Antibody substitutions against a DUF2624 protein

The target is a DUF2624 domain-containing protein from Bacillaceae, or possibly one domain of it. The site is a helical surface rich in arginine and lysine, with a few acidic and nonpolar side chains among them.

Target sequence: MKIVQQIVNKKVNNITPKELLKYSKQYNIPITDQQAHTLVSVIRQQPVNIYNLEERRNLIKQIAQVTDRETARRVNELFQQLM

Starting antibody Fv: VH: QVQLVQSGAEVKKPGSSVKVSCKASGGTYNNYYIGWVRQAPGQGLEWVGSVDRSKGTANYARKFQGRVTITADKSSNIAYMELTSLRFEDTAVYYCARQFRDYVLPPGQVYLEDMDVWGQGTTVTVSS VL: QSALTQPPSASGSPGQSVTISCTGTYNDIGKHDYVSWYQQHAGKVPKLMIFEADDRSSGVPDRFSGSKSGNTASLTVSGLQAEDEADYYCSSWDVSLGESVFGGGTKLTVL

Folding the sequences together gives this model.
Amino acid sequence: MKIVQQIVNKKVNNITPKELLKYSKQYNIPITDQQAHTLVSVIRQQPVNIYNLEERRNLIKQIAQVTDRETARRVNELFQQLM
Amino acid sequence: QVQLVQSGAEVKKPGSSVKVSCKASGGTYNNYYIGWVRQAPGQGLEWVGSVDRSKGTANYARKFQGRVTITADKSSNIAYMELTSLRFEDTAVYYCARQFRDYVLPPGQVYLEDMDVWGQGTTVTVSS
Amino acid sequence: QSALTQPPSASGSPGQSVTISCTGTYNDIGKHDYVSWYQQHAGKVPKLMIFEADDRSSGVPDRFSGSKSGNTASLTVSGLQAEDEADYYCSSWDVSLGESVFGGGTKLTVL
């Protein structure tokens, strides 16, 4: 795993609800405060390597379950920009 | 909330062509395909093909290849399905639907998934 | 010929559970999780019930559930109600052909 990928994964896996809400506003992907806390909980339970296709697919599925399918797809598009 | 509205019913003669339209409106996420599915009277669902709304590239069921052209006009949010050399067995209701692709795959890999929003259907009757 | 095989009919009494099968190949259901189920009442447009093999579409009651094992997907309707009487279609993606494929449909009758 490249050093850049380790840094990105570490940032994703240690994201806080406050940071998630900030990015939500910045990218115009609205989520609620409760959704942000739930998503952070999900990530803490099972840290992800977003450069692994199956691990990223699982995270995006969980995001869809917490929010909706359109939000999850927009988040995946942001992850793809990091690749 | 995405809505799909199709053009009205058509009565056509064998050997002619039909072009059905599907206008998408609403929603904030626009990166999806428009799929086309037909259903002959008393029969099941049959995929005709799909088009990427942004790139205009289309996938066709081999059964229809050579007779069908599916296009999308990005500026109007309208997709079209044109079927030529019509036969009596082409009599069916033609649906358009929002079809997702596997969005985790790289853009060049197209695996199409479910259809979650459907148009109202367009009845095409082929009669002499 | 449907690419996916479904029984042509199924039936149950109110309150019972019914399972509808959908059998494909290693190129579709056996290859990935892109399996969806559609409900169609007579004269109506199809409605997505299940996607990605086991996820319920928005607004679909939890008495509808999906699963897959090997080349076979299943739709289970528990607590059967009169309004569940409809045609049910499975669908998947055939990676070898590059096509969306549908089952032949199952007419579910509530007795």
């Amino acid at each position: 795993m490249k050093i850049v990928q380790q840094i990105v994964n570490k940032k994703v896996n240690n994201i806080t609800p406050k940071e998630l809400l900030k990015y939500s506003k910045q990218y115009n992907i609205p989520i609620t405060d409760q959704q942000a806390h739930t998503l952070v909980s999900v990530i803490r339970q099972q840290p992800v390597n977003i450069y692994n296709l199956e691990e990223r697919r699982n995270l995006i599925k969980q995001i869809a379950q917490v929010t909706d399918r359109e939000t999850a797809r927009r988040v995946n598009e942001l992850f793809q920009q990091l690749m | 909330q995405v809505q799909l509205v199709q053009s009205g019913a058509e009565v056509k003669k064998p050997g002619s062509s039909v072009k059905v339209s599907c206008k998408a409106s609403g929603g904030t996420y626009n990166n999806y395909y428009i799929g086309w599915v037909r259903q002959a009277p008393g029969q099941g669902l049959e995929w005709v093909g799909s088009v990427d709304r942004s790139k205009g590239t289309a996938n066709y069921a081999r059964k229809f290849q050579g007779r069908v052209t599916i296009t999308a006009d990005k500026s109007s949010n309208i997709a079209y399905m044109e079927l030529t050399s019509l036969r009596f067995e082409d009599t069916a209701v033609y649906y358009c639907a929002r079809q997702f692709r596997d969005y985790v795959l790289p853009p060049g890999q197209v695996y199409l998934e479910d259809m979650d929003v459907w148009g109202q259907g367009t009845t095409v009757t082929v009669s002499s | 010929q449907s690419a996916l095989t479904q029984p042509p009919s199924a039936s149950g009494s109110p309150g019972q559970s019914v399972t509808i099968s959908c059998t494909g190949t290693y190129n579709d259901i056996g290859k990935h999780d892109y399996v969806s189920w559609y409900q169609q009442h007579a004269g109506k447009v199809p409605k997505l019930m299940i996607f990605e093999a086991d996820d319920r579409s928005s607004g679909v009651p939890d008495r509808f559930s999906g699963s897959k094992s090997g080349n076979t997907a299943s739709l289970t309707v528990s607590g059967l109600q009169a309004e569940d009487e409809a045609d049910y279609y499975c669908s998947s993606w055939d990676v070898s052909l590059g096509e969306s494929v549908f089952g032949g449909g199952t007419k579910l009758t509530v007795l």

Residues are numbered sequentially along each chain; antibody residues are marked VH or VL, and the rest are the target's. At the start, VH CDR-H1 lies against E70, R73, R74 and E77, CDR-H3 reaches from L53 to Q80, and the VL meets K61 and R69. All structures and effects on binding here are a prediction model's presumably reasonable guesses, not measurements. Each candidate is built on, and compared with, the best so far, called the working design.

1. What comes of Y to L at VL position 34, in CDR-L1? The candidate is superior by the score and becomes the working design. The tyrosine only grazes R57, and leucine has no lasting contact with the target. The ring appears dispensable, though the contacts do not explain why its removal helps.

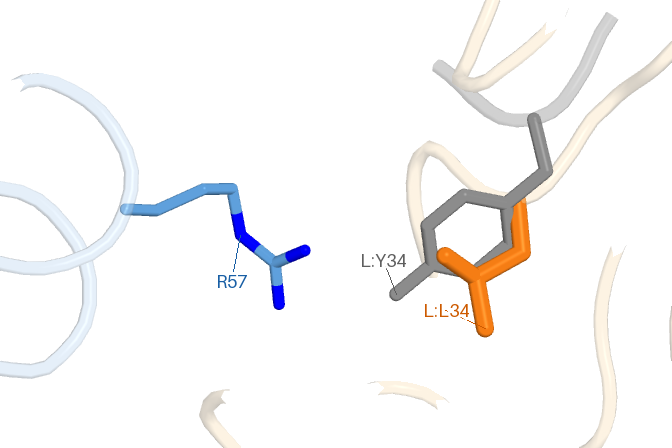
VL Y to L at position 34 near target R57, with the old side chain gray, the new one orange and target residues blue. Throughout, dashed lines are the polar contacts of just the one model drawn; the text counts only contacts that most of the models share.

2. How do Y to W at VH position 103, in CDR-H3, and F to D at VL framework position 51 fare together? They are far inferior by the score and are dropped. VH Y103 packs against I60, R73 and N76, with backbone hydrogen bonds to N76 and Q80, while VL F51 rests on R69. After the substitutions, the model cannot place the antibody reliably. Tryptophan may be too bulky, or aspartate may lack the flat face that suits an arginine; either or both could be responsible.

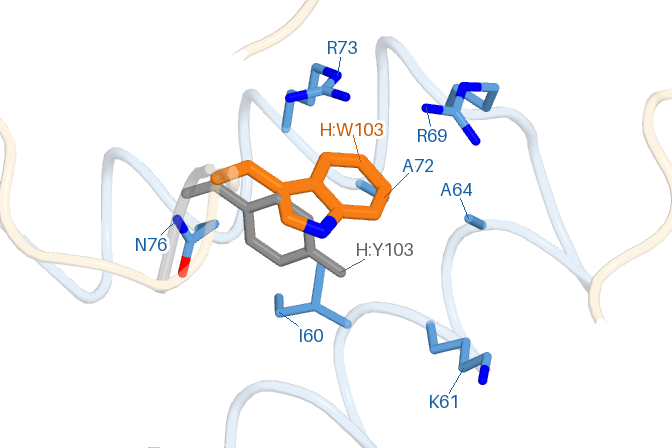
VH Y to W at position 103, with target residues including I60, R73 and N76.

3. What happens in VH CDR-H3 with R to P at position 101, L to A at position 105 and E to F at position 113? The score is about level, so the working design stands. Proline keeps the backbone hydrogen bond to R73, and position 105 trades a glancing contact with Q80 for one with L53. Phenylalanine gives up the glutamate's salt bridge to R73 and merely brushes R69 and R73. VL E52 gains a salt bridge to R57, while VH Y103 loses its bond to Q80, so gains and losses may cancel.

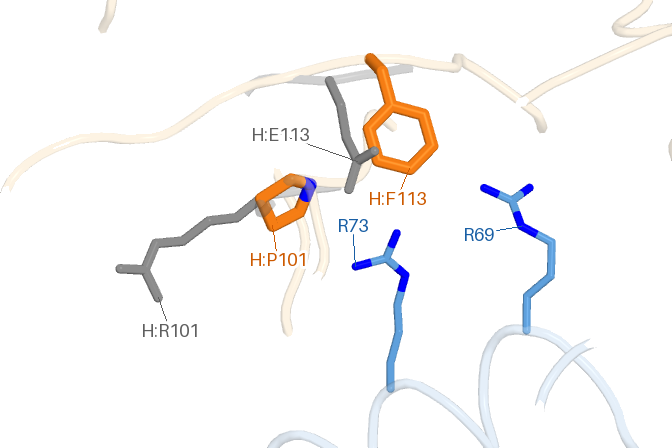
VH E to F at position 113 and R to P at position 101, with target R69 and R73.

4. What does Y to W at VH position 29, in CDR-H1, do? By the score it is inferior, and tyrosine stays. VH Y29 packs against E70, R73, R74 and E77 and hydrogen-bonds to E77, whereas tryptophan holds no steady contact. The antibody shifts, losing the VH N31 bond to E77, the VH R98 salt bridge to E70 and VH F100 packing on R73, although VH Y103 and V104 gain contacts. Tyrosine's size and hydroxyl probably fit this spot better.

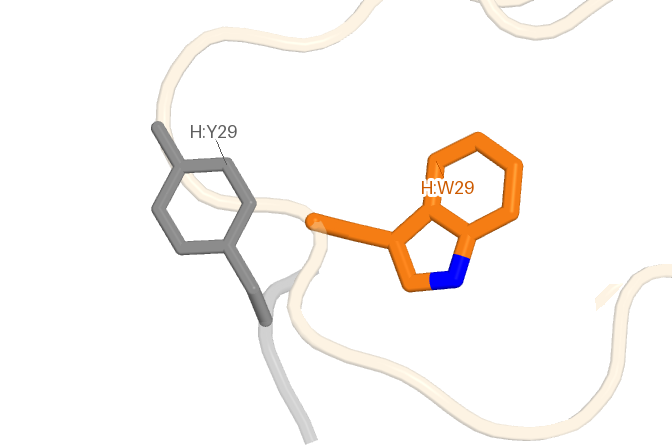
VH Y to W at position 29, with the old binder overlaid on the new pose and no target residue close enough to draw.

5. What about L to I at VH position 105? The two are roughly equal by the score, and leucine is kept. Both side chains just skim Q80, so moving the branch point seems to matter little at this edge of the interface.

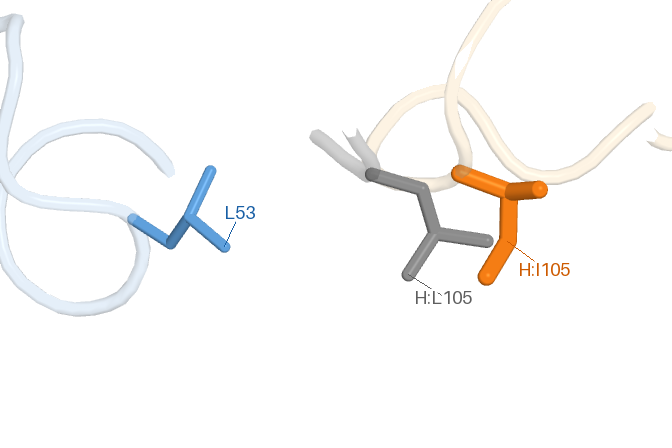
VH L to I at position 105, with target L53.

6. Where do R to P at VH position 101 and V to I at VL position 95, in CDR-L3, lead? This pair proves superior by the score and is carried forward. The backbone bond from VH position 101 to R73 survives, and VL position 95 has no steady target contact before or after. VH D102 adds packing on R57, VH Y103 reaches K61, and VL E52 pairs with R57, while the VH Y103 bond to Q80 and the VH E113 salt bridge to R73 disappear. The loop may settle more favorably, but neither substitution can be credited alone.

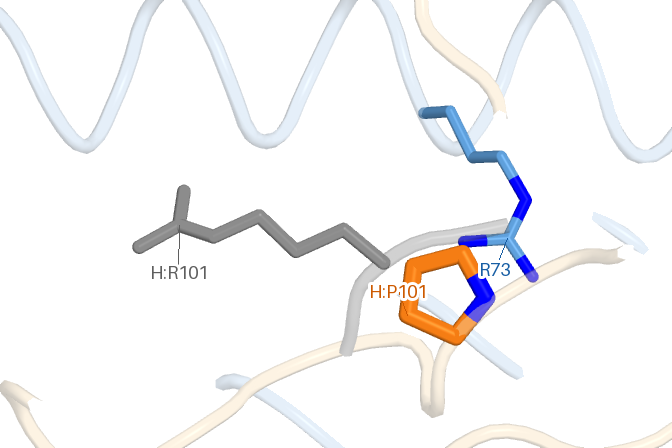
VH R to P at position 101, with target R73.

7. What follows, in the VH, from P to K at position 101, L to E at position 105 and E to D at position 113? The result is superior by the score, and all three enter the working design. Aspartate forms a salt bridge to R73 where glutamate had lost steady contact, and VH Y103 adds packing on R57. Lysine keeps the backbone bond to R73, and position 105 still only grazes L53. The restored charge pair is a plausible reason, though it is not tested separately.

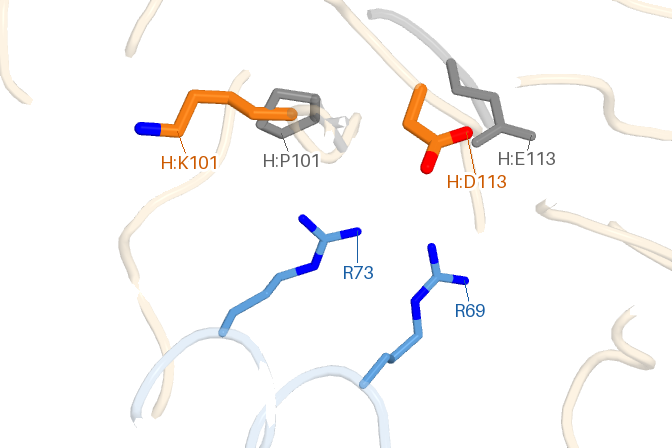
VH P to K at position 101 and E to D at position 113, with target R69 and R73.

8. How does the design take Y to V at VH position 29, V to T at VH position 104 and D to N at VL position 55, in CDR-L2? It comes out far inferior by the score, and none is kept. Beforehand, VH Y29 makes its broad contact from E70 to E77, VH V104 packs against L53, R56 and R57, and VL D55 hydrogen-bonds to Q65. Afterward no trustworthy binding arrangement emerges. Losing the ring or putting a hydroxyl into a packing contact could each hurt, but the causes cannot be separated.

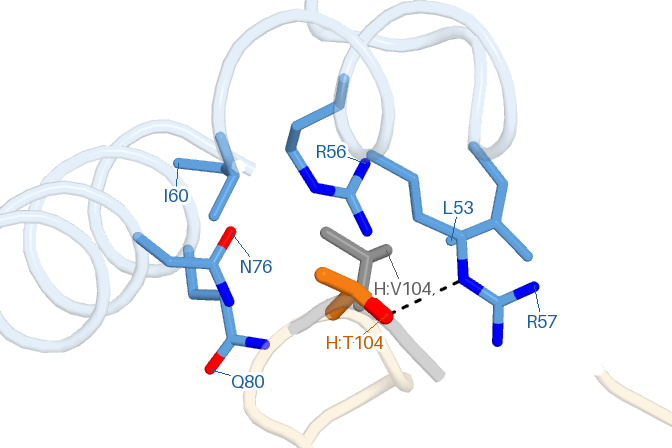
VH V to T at position 104, with target residues including L53, R56 and R57.

9. What is the effect of D to N at VH position 114, in CDR-H3? Asparagine is far inferior by the score, so aspartate remains. The salt bridge to R69 becomes a hydrogen bond, and VH Y103 loses its packing on R57. Since the two side chains are nearly the same shape, this single substitution points to the negative charge as what counts opposite R69.

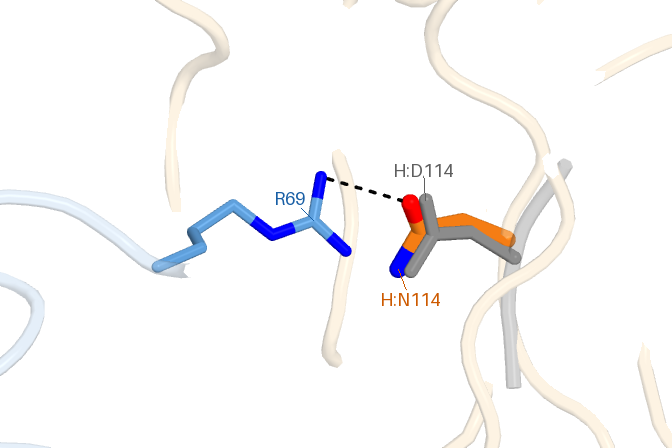
VH D to N at position 114, with target R69.

10. What results from N to P at VH position 31, V to I at VH position 104 and D to E at VL position 33? The score rates this candidate far inferior, and it is set aside. In the working design, VH N31 of CDR-H1 hydrogen-bonds to E77, VH V104 sits against L53, R56 and R57, and VL D33 of CDR-L1 lightly touches R57 and K61. The candidate's placement is too uncertain to read contacts from. Proline cannot donate a hydrogen bond and isoleucine may crowd the valine's spot, but neither explanation is isolated.

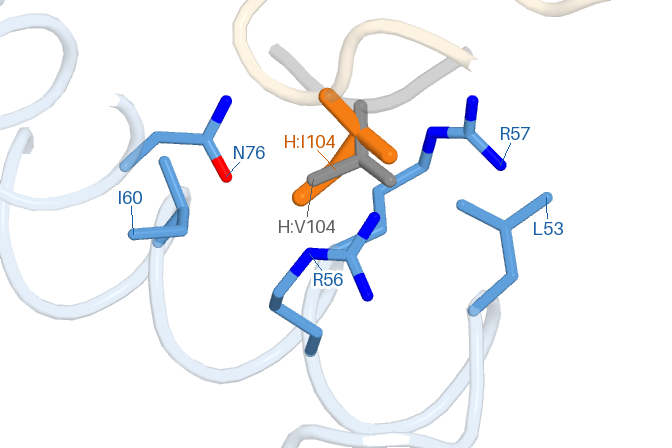
VH V to I at position 104, with target residues including L53, R56 and R57.

11. And Y to F at VH position 103 with V to L at VH position 104? Far inferior by the score, the pair is discarded. Tyrosine packs against R57, I60, K61, A64 and R73, with a backbone bond to N76; phenylalanine only packs against I60, R73 and N76. Leucine keeps R57 but loses L53 and R56, and the neighboring VH D102 loses its salt bridge to R57. This stretch of CDR-H3 seems to need a precise fit that even conservative substitutions can disturb.

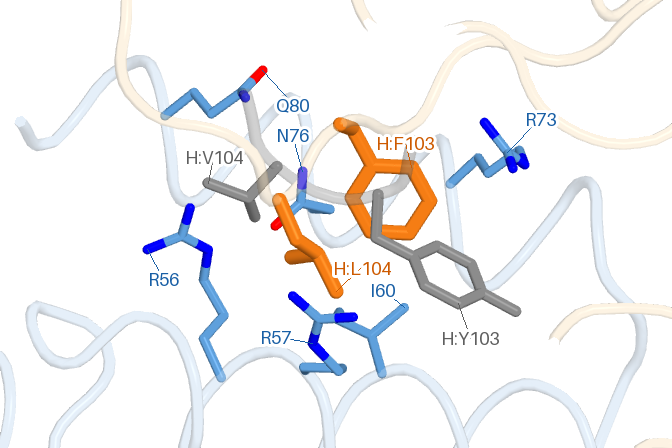
VH Y to F at position 103 and V to L at position 104, with the old binder overlaid on the new pose and target residues including R57, I60 and R73.

12. How does F to L at VH position 100, in CDR-H3, turn out? Leucine is superior by the score and joins the working design. Phenylalanine packs against R69 and R73, leucine against R73 alone. A smaller nonpolar side chain evidently suffices here, although the contacts do not account for the gain.

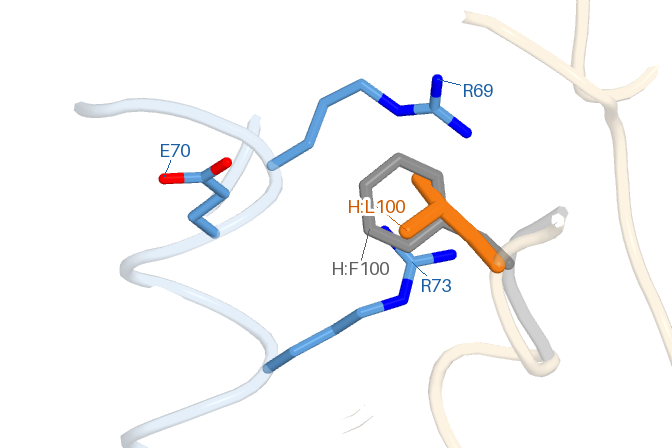
VH F to L at position 100, with target R69, E70 and R73.

13. What does D to L at VH position 52, in CDR-H2, bring? The score is essentially unchanged, and the substitution is not adopted. Neither side chain holds a contact with the target, which probably explains the tolerance. VH T28 loses a backbone hydrogen bond to R74 without an evident net cost.

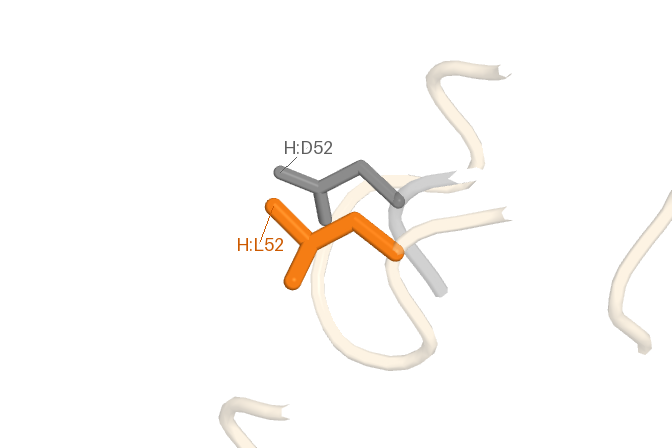
VH D to L at position 52, with no target residue close enough to draw.

14. What about Y to A at VH position 29, D to S at VH position 102 and E to R at VL position 52, in CDR-L2? By the score the combination is far inferior, and the working design is retained. It removes the tyrosine that lies across E70, R73, R74 and E77, along with both acids that form salt bridges to R57. The model finds no dependable way to seat this candidate. An arginine facing R57 may add repulsion, but any of the three could contribute.

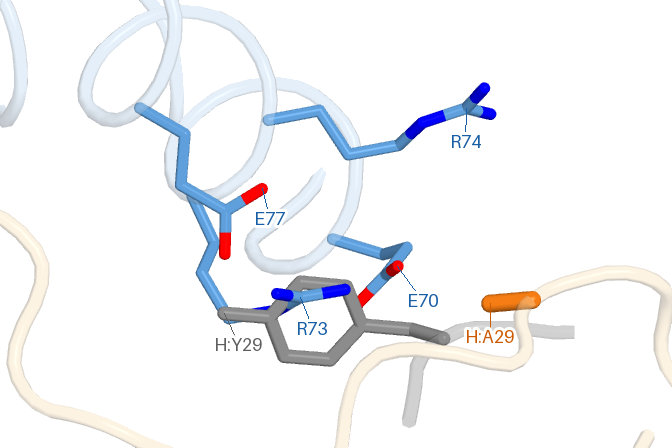
VH Y to A at position 29, with target E70, R73, R74 and E77.

15. How does F to W at VL framework position 51 compare? Tryptophan is inferior by the score and is not taken up. It extends the packing from R69 to K61 and A64, but VH Y103 loses those same two residues and gains contacts with N76 and Q80. VL E52 gains a backbone bond to K61, and VH N31 loses packing on E77. The larger ring appears to displace the tyrosine, so its extra reach comes at a neighbor's expense.

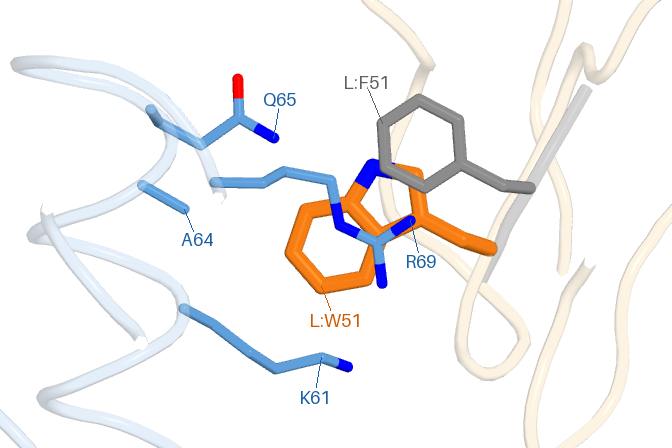
VL F to W at position 51, with target K61, A64, Q65 and R69.

16. What happens with D to Q at VH position 102, in CDR-H3? The candidate is far inferior by the score, leaving aspartate in place. The salt bridge to R57 gives way to faint contacts with R57 and R73. Next door, VH Y103 leaves I60, K61 and A64, packs on E77 and Q80 instead, and makes a backbone bond to R57. The short, charged side chain probably both holds R57 and helps position the tyrosine.

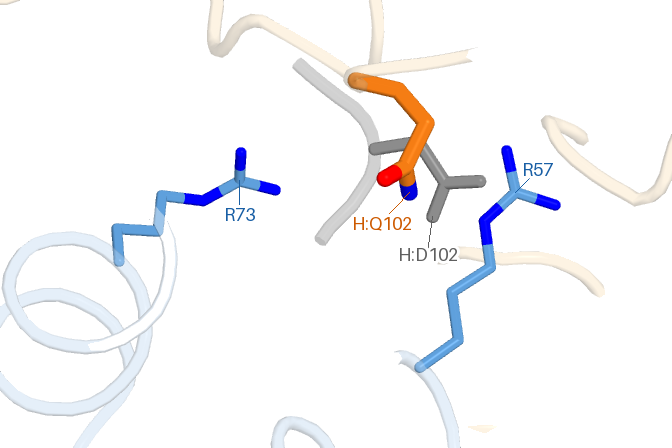
VH D to Q at position 102, with target R57 and R73.

17. Where does D to S at VL position 55 leave the design? It is superior by the score, and this becomes the working design. By now the aspartate only brushes K61 and Q65, and serine makes no steady contact. Elsewhere, VL D33 gains a salt bridge to K61, VH D113 gains one to R69 and VH V104 packs on L53, while VL E52 loses its bridge to R57. Removing a little-used acid may let the others pair more favorably.

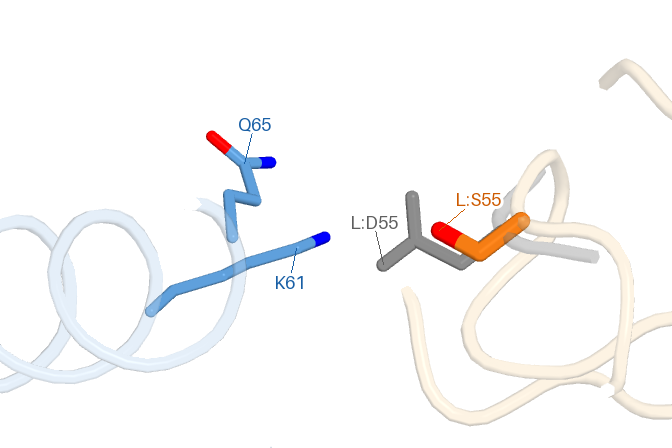
VL D to S at position 55, with target K61 and Q65.

18. What comes of T to Y at VH position 28, in CDR-H1? The score marks it inferior, so threonine stays. Threonine hydrogen-bonds to R74 through both backbone and side chain. Tyrosine instead packs against R74 and hydrogen-bonds to T71, which apparently does not make up for those bonds.

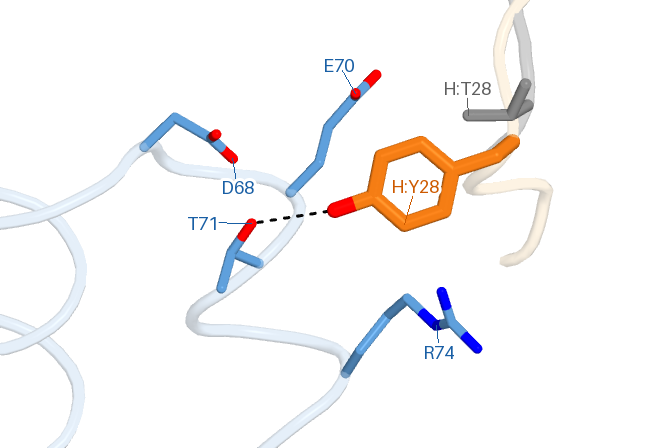
VH T to Y at position 28, with target D68, E70, T71 and R74.

The best design overall is candidate 17, far superior to the start by the score and with a confidently predicted interface. Its VH carries F to L at position 100, R to K at position 101, L to E at position 105 and E to D at position 113. Its VL carries Y to L at position 34, D to S at position 55 and V to I at position 95.

Final design: VH: QVQLVQSGAEVKKPGSSVKVSCKASGGTYNNYYIGWVRQAPGQGLEWVGSVDRSKGTANYARKFQGRVTITADKSSNIAYMELTSLRFEDTAVYYCARQLKDYVEPPGQVYLDDMDVWGQGTTVTVSS VL: QSALTQPPSASGSPGQSVTISCTGTYNDIGKHDLVSWYQQHAGKVPKLMIFEADSRSSGVPDRFSGSKSGNTASLTVSGLQAEDEADYYCSSWDISLGESVFGGGTKLTVL

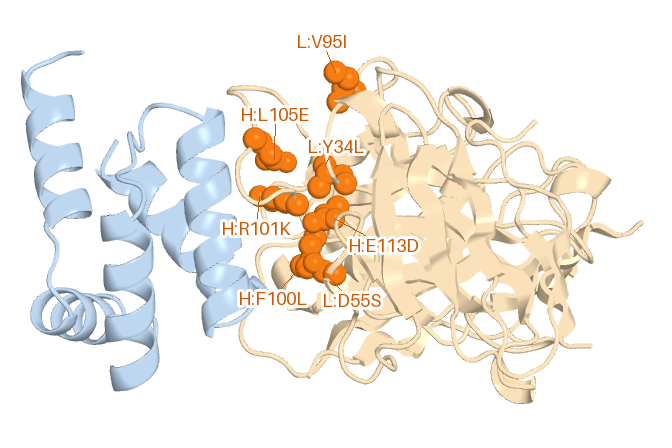
The whole final complex, with the target pale blue, the binder pale orange and side chains that differ from the start as orange spheres.

Against this target, the predictions favor well-placed acids facing the basic side chains. The clearest cases are aspartates at VH 102, opposite R57, and VH 114, opposite R69. In the final model, VH D113 and VL E52 also pair with R69 and R73, VL D33 with R57 and K61, and VH R98 with the acidic E70.

They also favor closely fitting side chains between those charges: tyrosine at VH 29 across E70, R73, R74 and E77, leucine at VH 100 on R73, and phenylalanine at VL 51 on R69. VH Y103 and V104 cover the patch around L53, R57 and I60, though they are varied only in combinations. Small polar VH T28 and N31 supply hydrogen bonds to R74 and E77. VH 101 bonds through its backbone, and VH 52 and 105 seem tolerant.

The predictions argue against neutralizing VH D102 or D114, putting larger rings at VH 28, VH 29 or VL 51, and disturbing the VH Y103 and V104 pair. At the lightly engaged VL positions 34 and 55, they favor smaller side chains.